# Binder substitutions at an interface with NusG

The target is the bacterial transcription termination/antitermination protein NusG.

Target sequence: MSKRWYVVHTYSGYENRVKSDLEHRIETMGMQDRIFDIEIPMERVTEIKEGGKRETKDSKIFPGYVLVRMEMDDDAWTCLRNTPGVTGFLGGNGKPAPLSRDEYNKMTRRPGKGDSPKRTSVDIQVGTSVRVTDGPLTDFDGKVSEVNTEAGKLKVTLMIFGRETPVELDFNQVAVIA

Starting binder: SDYFERLAERIYRRHVRYGGYSGPILEMKLTIAEMEEEVEESEDPEEDEEELEEFKDAATAFLVAQYLEARAQ

Backbone model:
């Protein structure tokens, strides 16, 4: 069995507790040969506070989700499932689905494509690549097709499951990812 | 079809309850990856690929509907 990353669903806000409890269970159940890494997806976020001050902090990319690198078998699954705060695994048909390398890189924002977060200044213009940061379309990427500064709106063509999907978003609902 | 629309809705409602919007989107991506694996292993990949595309369409339409509903608030 190969080592793969799996997504464990938790109650929102329980991610750190689940990680700590699972680390303890791995030791007490002797699962060090099966469960290797536990990661809570974080990104560095710079916020502009009132008064123009910049603040950089780590923020959870996926509240309620914990990544576990493991070899899946019945014992490892039972160890995870019985950890308090775990509500299940992501995946269908009663069997957790491992992440691909590309999916893992996207969830952790690792530069699998050589991306580095070079922020353009606050100018968003037609052709700018953006990621939705708020609302039901969160984490989808797209390109700006129109800018309406008077209304404070952007038209963005998002790529949703391979479908080019035009939507209208506010400036505060996107982040530049160029 | 109604089946894939209901599947997308069930995924969305289950995972939004546990936190944020990123969870349902991740779950839909994982469901799609599982269906893609089924196409690769299929003895009738054309039919299984049609189901995959139908789910992608249903999931996209559902997310757009949720987006439109949220903006109407």
């Amino acid at each position: 069995m190969s080592k793969r990353w799996y997504v464990v669903h938790t109650y929102s806000g329980y991610e750190n507790r689940v990680k700590s409890d699972l680390e303890h269970r791995i030791e007490t159940m002797g699962m060090q040969d099966r469960i290797f890494d536990i990661e809570i997806p974080m990104e560095r976020v710079t916020e502009i506070k009132e008064g123009g001050k910049r603040e950089t902090k780590d923020s959870k990319i996926f509240p309620g989700y914990v990544l576990v690198r493991m070899e899946m078998d019945d014992d490892a699954w039972t160890c995870l499932r019985n950890t308090p705060g775990v509500t299940g695994f992501l995946g269908g048909n009663g069997k957790p689905a491992p992440l691909s390398r590309d999916e893992y890189n996207k969830m952790t924002r690792r530069p699998g494509k050589g991306d580095s977060p070079k922020r353009t200044s606050v100018d968003i213009q037609v052709g700018t690549s953006v990621r939705v940061t708020d609302g039901p379309l969160t984490d989808f990427d797209g390109k700006v097709s129109e800018v309406n500064t008077e209304a404070g709106k952007l038209k963005v063509t998002l790529m949703i499951f391979g479908r080019e999907t035009p939507v209208e978003l506010d400036f505060n609902q996107v982040a530049v990812i160029a | 079809s109604d089946y894939f629309e209901r599947l997308a809705e069930r995924i969305y409602r289950r995972h939004v309850r546990y936190g944020g919007y990123s969870g349902p989107i991740l779950e839909m991506k994982l469901t799609i990856a599982e269906m893609e694996e089924e196409v690769e292993e299929s003895e009738d990949p054309e039919e299984d690929e049609e189901e995959l595309e139908e789910f992608k369409d249903a999931a996209t339409a559902f997310l757009v509907a949720q987006y439109l509903e949220a903006r109407a608030q």

All structures and outcomes here are computed predictions, and none is measured in an assay.

## Binder helix 3 and the approach to helix 2

Trial 1 makes K56->Y in the starting binder, which is the first reference. This helix 3 lysine packs against target F161 and R163, despite sharing the arginine's charge. The variant's predicted binding is weaker than that of the reference. It has no reliable pose, so the cause is uncertain, but a rigid ring may fit poorly where a slender, flexible chain lay.

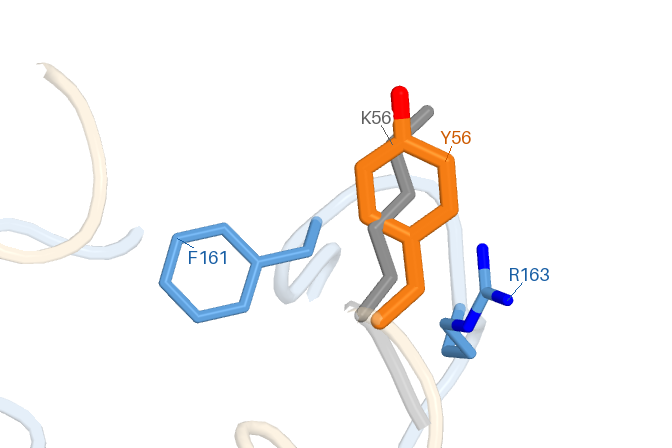
K56->Y, overlaid on the reference pose, near target F161 and R163, with the old side chain gray, the new one orange and target residues blue. Only one of the repeated predictions is pictured each time, with dashes for its possible hydrogen bonds; some don't hold up in repeat predictions, and the text doesn't count them.

Trial 2 combines Y18->R and E53->D. Loop residue Y18 rests on target H9, while E53 in helix 3 forms a salt bridge and a backbone hydrogen bond with target R163. This form is predicted to grip the target less tightly. R18 finds no stable partner, the shorter D53 keeps only the hydrogen bond, and binder R71 loses its bond to the backbone of target E168. Either substitution could be responsible.

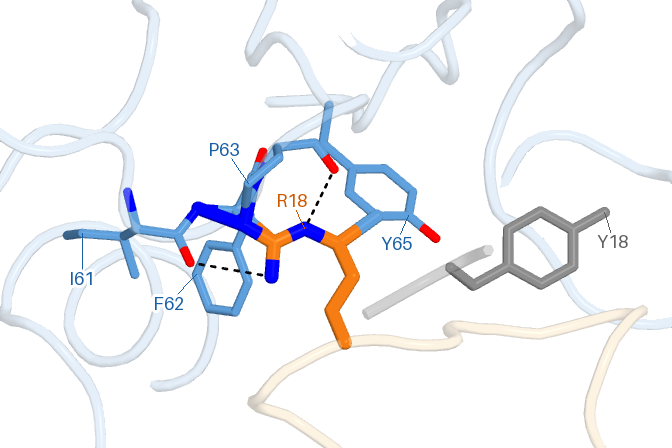
Y18->R near target I61, F62, P63 and Y65, with the old binder overlaid on the new pose.

Trial 3 makes Y18->A, E53->A and Q66->G, changing the same two residues and a helix 3 glutamine that touches target P136. The binder is computed to bind more weakly than the reference. No dependable pose emerges. The substitutions remove packing surface and a charge, and glycine may loosen the helix, but their effects cannot be separated.

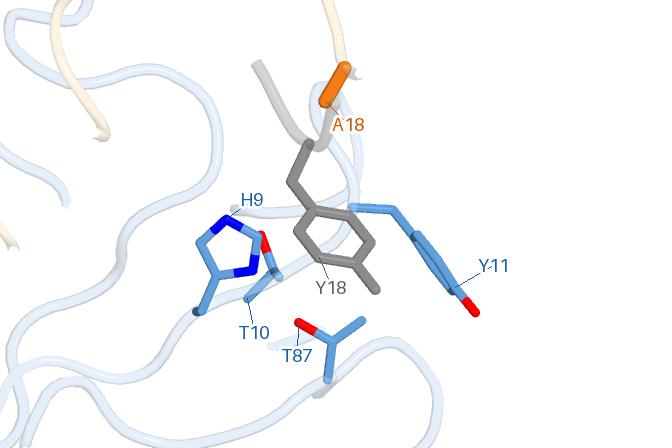
Y18->A, overlaid on the reference pose, near target H9, T10, Y11 and T87.

Trial 4 makes Y12->I, G23->Y and Y67->L. Y12 in helix 1 grazes target P136, and G23 in helix 2 grazes target Y65. Y67 in helix 3 packs on target L137 and V167 and hydrogen-bonds to the E168 backbone. The variant is predicted to bind worse. Y23 reaches target F62, P63 and Y65, but I12 makes no lasting contact, and binder S22 and A70 lose interactions. L67 packs well yet cannot form the hydrogen bond, which may contribute.

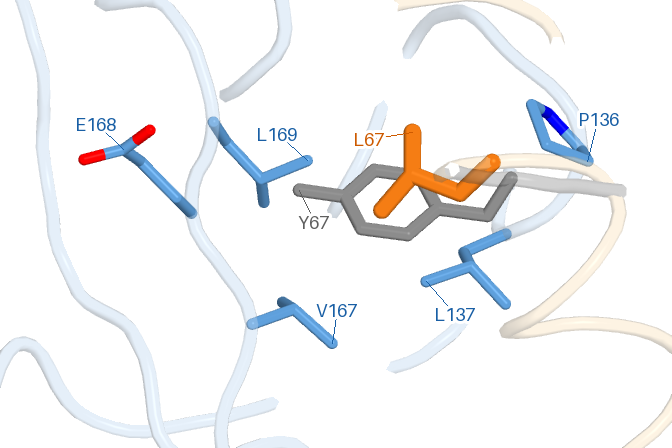
Y67->L beside target P136, L137, V167, E168 and L169.

## Binder helix 2

Trial 5 makes E27->D, at a residue that lies against target L90 and hydrogen-bonds to the G91 backbone. In the prediction, the substitution appears to boost binding, and it enters the reference. D27 keeps both contacts. Binder Y18 now meets target S12 and binder K29 meets target F140, while binder S22 loses its bond to target D139. The shorter acid may seat the helix more favorably.

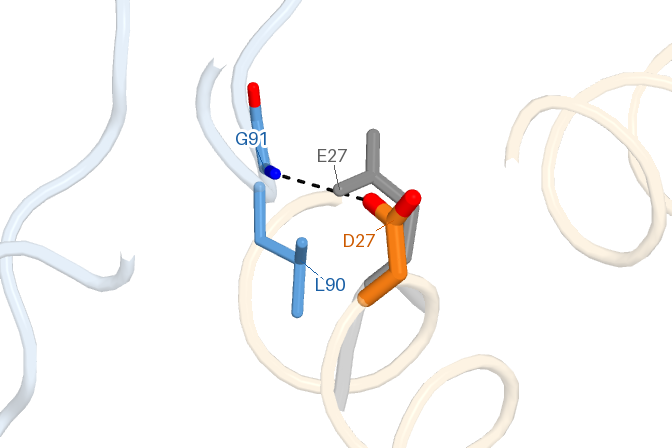
E27->D beside target L90 and G91.

Trial 6 makes Y21->L, replacing a ring that packs on target G135 and P136. For this binder, the substitution greatly hinders predicted binding. L21 has no persistent contact, the pose shifts, and binder H15, Y18 and S22 lose their packing. A flat ring against this glycine-proline loop probably helps fix the binder's orientation.

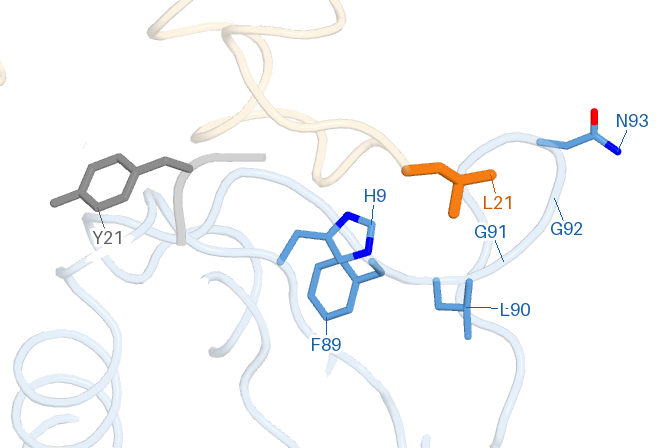
Y21->L near target H9 and F89 through N93, with the old binder overlaid on the new pose.

Trial 7 pairs S22->E with M28->Y, at residues touching target F62 and F161, respectively. Modelled binding is weaker than that of the reference. Both new side chains keep these partners, although binder K29 leaves target F140. The contacts do not show which substitution is costly.

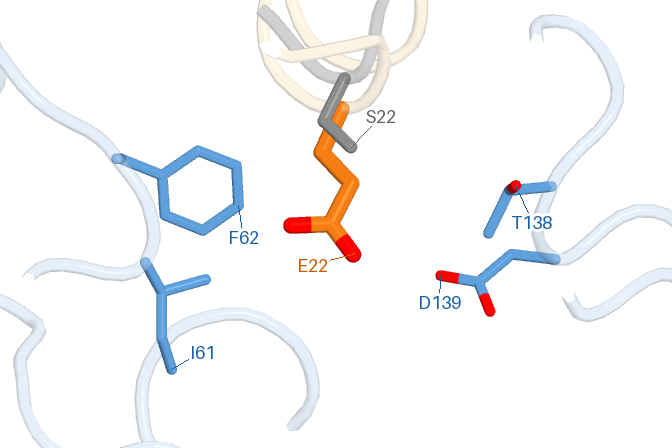
S22->E near target I61, F62, T138 and D139.

Trial 8 combines S22->E, G23->M and K29->R. S22 touches target F62, and G23 only brushes target F62, Y65 and L90. K29 forms a salt bridge with target E103 near K106, bonds to the D139 backbone and packs on F140. This form is predicted to grip the target more tightly and becomes the reference. E22 stays on target F62, R29 makes only glancing contacts, and binder L7 reaches target N93. M23 packs on target F62, Y65 and M107. Filling this hydrophobic space is a plausible source of the gain, though no variant isolates it.

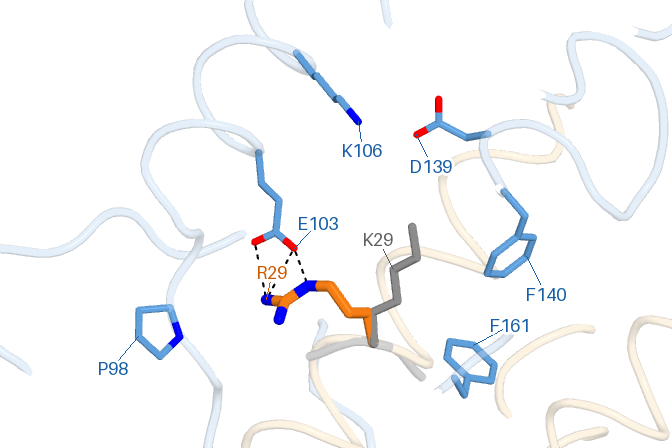
K29->R near target E103, K106, D139, F140 and F161.

## Around target Y65, L90 and F161

Trial 9 makes H15->Y in helix 1, where the histidine packs on target Y65 and L90 and hydrogen-bonds to the former. This binder is expected to bind more weakly than the reference. Y15 retains the packing without the hydrogen bond, suggesting that the smaller ring places its polar atoms better.

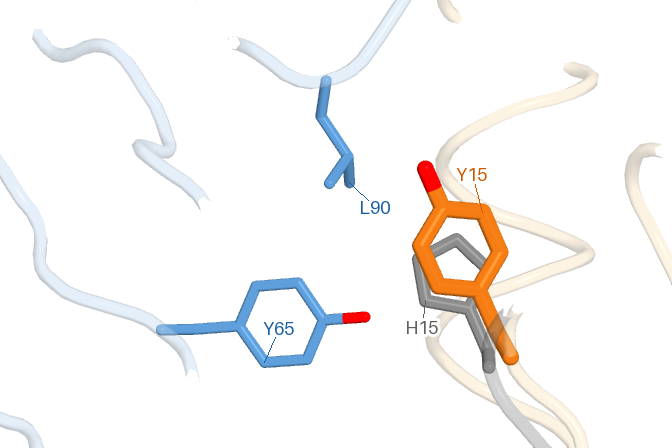
H15->Y beside target Y65 and L90.

Trial 10 makes A59->H in helix 3, where the alanine's methyl group meets target F161. The variant is predicted to bind far worse. H59 still touches that ring, and binder L7 loses target N93. These changes hardly explain so large a drop, but the site may lack room for a bigger, more polar residue.

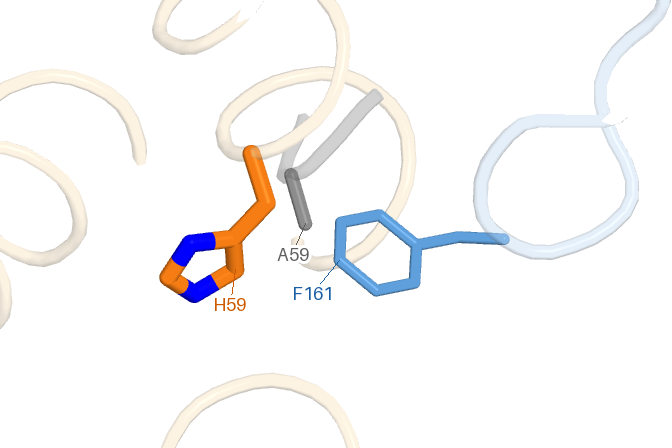
A59->H beside target F161.

Trial 11 makes L26->Y at a helix 2 residue packed against target L90, L99 and E103. In the model, this appears to compromise binding. Y26 contacts target E103 and M107 but neither leucine, and binder R29 comes close to the like charge of target K106. The hydrophobic patch seems to suit the compact leucine better.

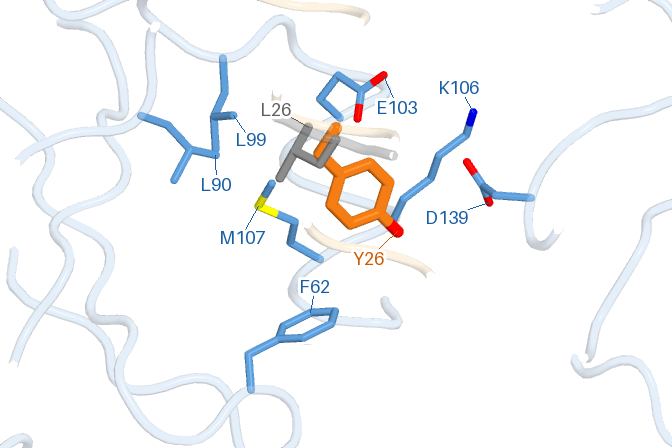
L26->Y near target L90, L99, E103, K106 and M107.

Trial 12 combines K56->R and A59->E. Both original residues touch target F161, and K56 also lies against target R163. Together the substitutions severely hinder predicted binding. No pose can be assigned with confidence. Arginine preserves the charge but adds bulk, and glutamate puts a larger, charged group by the aromatic ring, so crowding is possible at either position.

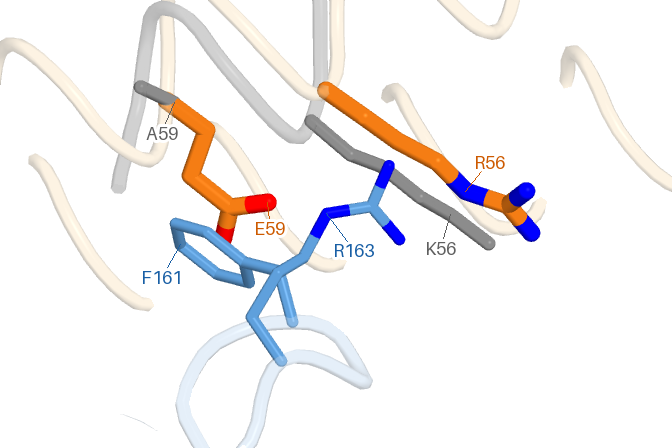
K56->R and A59->E, overlaid on the reference pose, near target F161 and R163.

## Target residues 136 to 170 and the E103 region

Trial 13 pairs K56->D with Y67->L. K56 lies on target F161 and R163, while Y67 touches target L137 and bonds to the E168 backbone. Predicted binding is far weaker than that of the reference. The pose is again undetermined. Aspartate could in principle pair with target R163, but it lacks lysine's long packing surface, and leucine lacks a hydrogen-bonding group. Neither can be blamed alone.

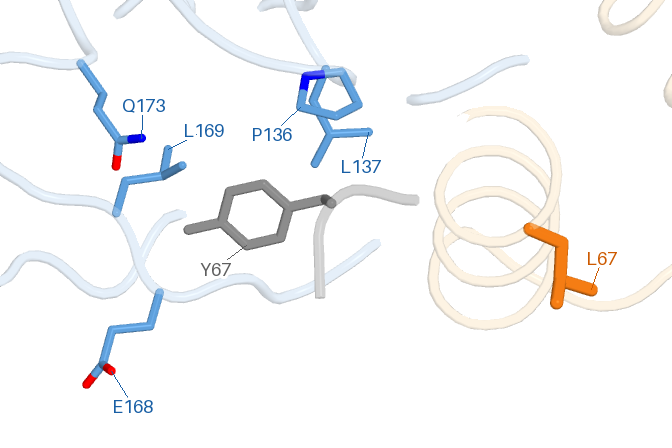
Y67->L, overlaid on the reference pose, near target P136, L137, E168, L169 and Q173.

Trial 14 combines A33->R and Y67->H. A33 in helix 2 has no regular partner, and Y67 contacts target L137 and the E168 backbone. This form is computed to grip the target more tightly, and both substitutions are carried forward. R33 forms a salt bridge with target E103 and a hydrogen bond to the P98 backbone. H67 keeps the backbone bond and packs on target L137, V167 and L169, while binder R71 gains a salt bridge with target D170. The added polar contacts probably help, but this trial cannot apportion credit.

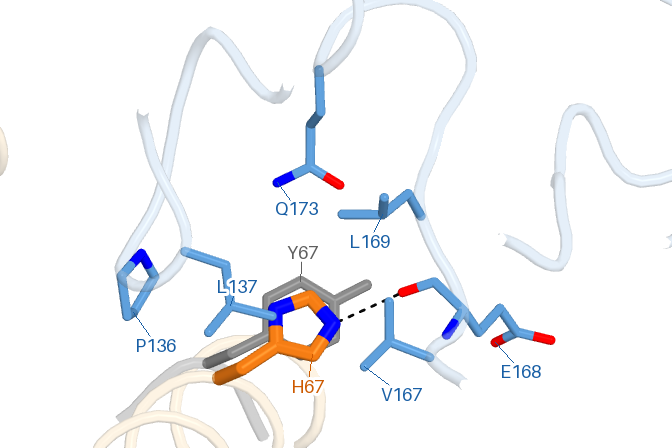
Y67->H beside target P136, L137, V167, E168, L169 and Q173.

Trial 15 makes I25->N at a helix 2 residue resting on target F140. The binder is predicted to bind about as strongly as the reference, which is retained. N25 keeps that contact and bonds to the backbone of target P136 and T138, while binder R29 loses a salt bridge with target D139. The gains and losses may cancel.

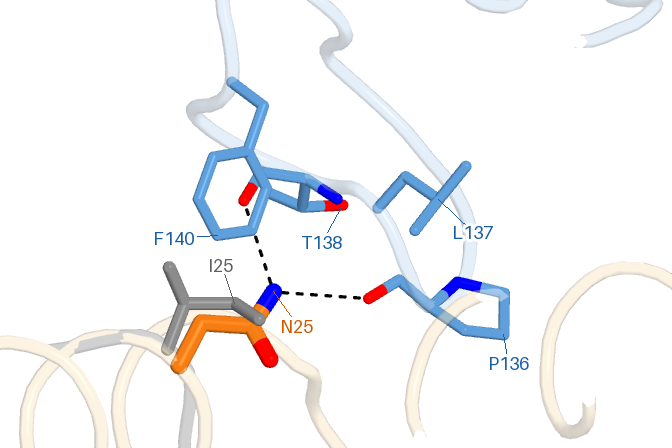
I25->N beside target P136, L137, T138 and F140.

Trial 16 combines L26->R and T60->R. L26 packs on target L90, L99 and E103, and T60 in helix 3 packs on target I160 and bonds to its backbone. The variant is modelled to bind much worse. R26 leaves the leucines for target F62 and M107. R60 adds a bond to the backbone of target F161 but approaches target R163, from which binder E53 detaches. Lost hydrophobic packing and charge repulsion may both contribute.

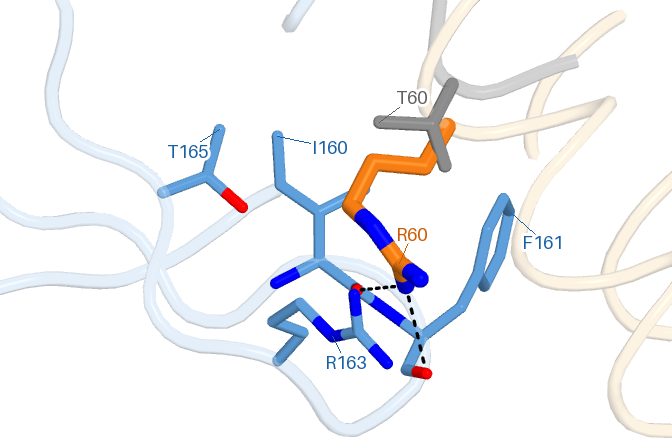
T60->R near target I160, F161, R163 and T165.

Trial 17 makes H67->Y, replacing a histidine that packs on target L137, V167 and L169 and bonds to the E168 backbone. In the prediction, the reversion appears neutral, and the reference keeps H67. Y67 preserves the bond and packs on target P136, L137 and L169. Since either ring serves, A33->R probably accounts for most of the gain in trial 14.

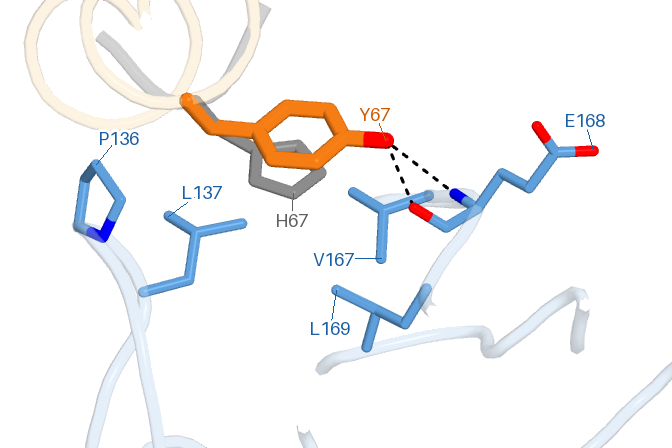
H67->Y beside target P136, L137, V167, E168 and L169.

## The whole interface

The best design comes from trial 14 and carries S22->E, G23->M, E27->D, K29->R, A33->R and Y67->H. Its interface is confidently modelled, and its predicted binding is far stronger than that of the starting binder.

Final binder: SDYFERLAERIYRRHVRYGGYEMPILDMRLTIREMEEEVEESEDPEEDEEELEEFKDAATAFLVAQHLEARAQ

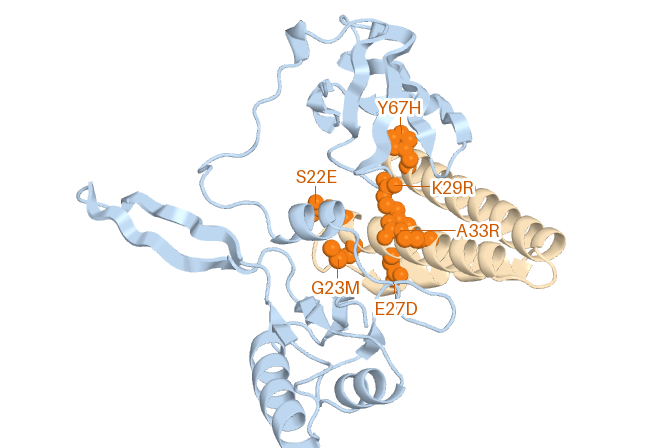
The final complex, with the target pale blue, the binder pale orange and side chains that differ from the start as orange spheres.

The predictions favor a binder whose helix 2 covers the target's hydrophobic surface at F62, Y65, L90, L99 and M107, using aliphatic residues such as M23, L26 and L30. Around it, they favor histidine at binder position 15 for target Y65, tyrosine at 21 for target G135 and P136, a short acid at 27 for the target G91 backbone, and arginine at 33 for target E103. Position 25 accepts isoleucine or asparagine.

On helix 3, the predictions favor keeping K56 and the small A59 against target F161, with binder E53 and D57 paired to target R163. Position 67 suits a ring that can hydrogen-bond to the target E168 backbone, either histidine or tyrosine. They disfavor leucine at 21, tyrosine at 15, 26 or 56, and extra bulk at 59. On evidence from combined substitutions only, they also caution against arginine at 26 or 60 and against shortening E53.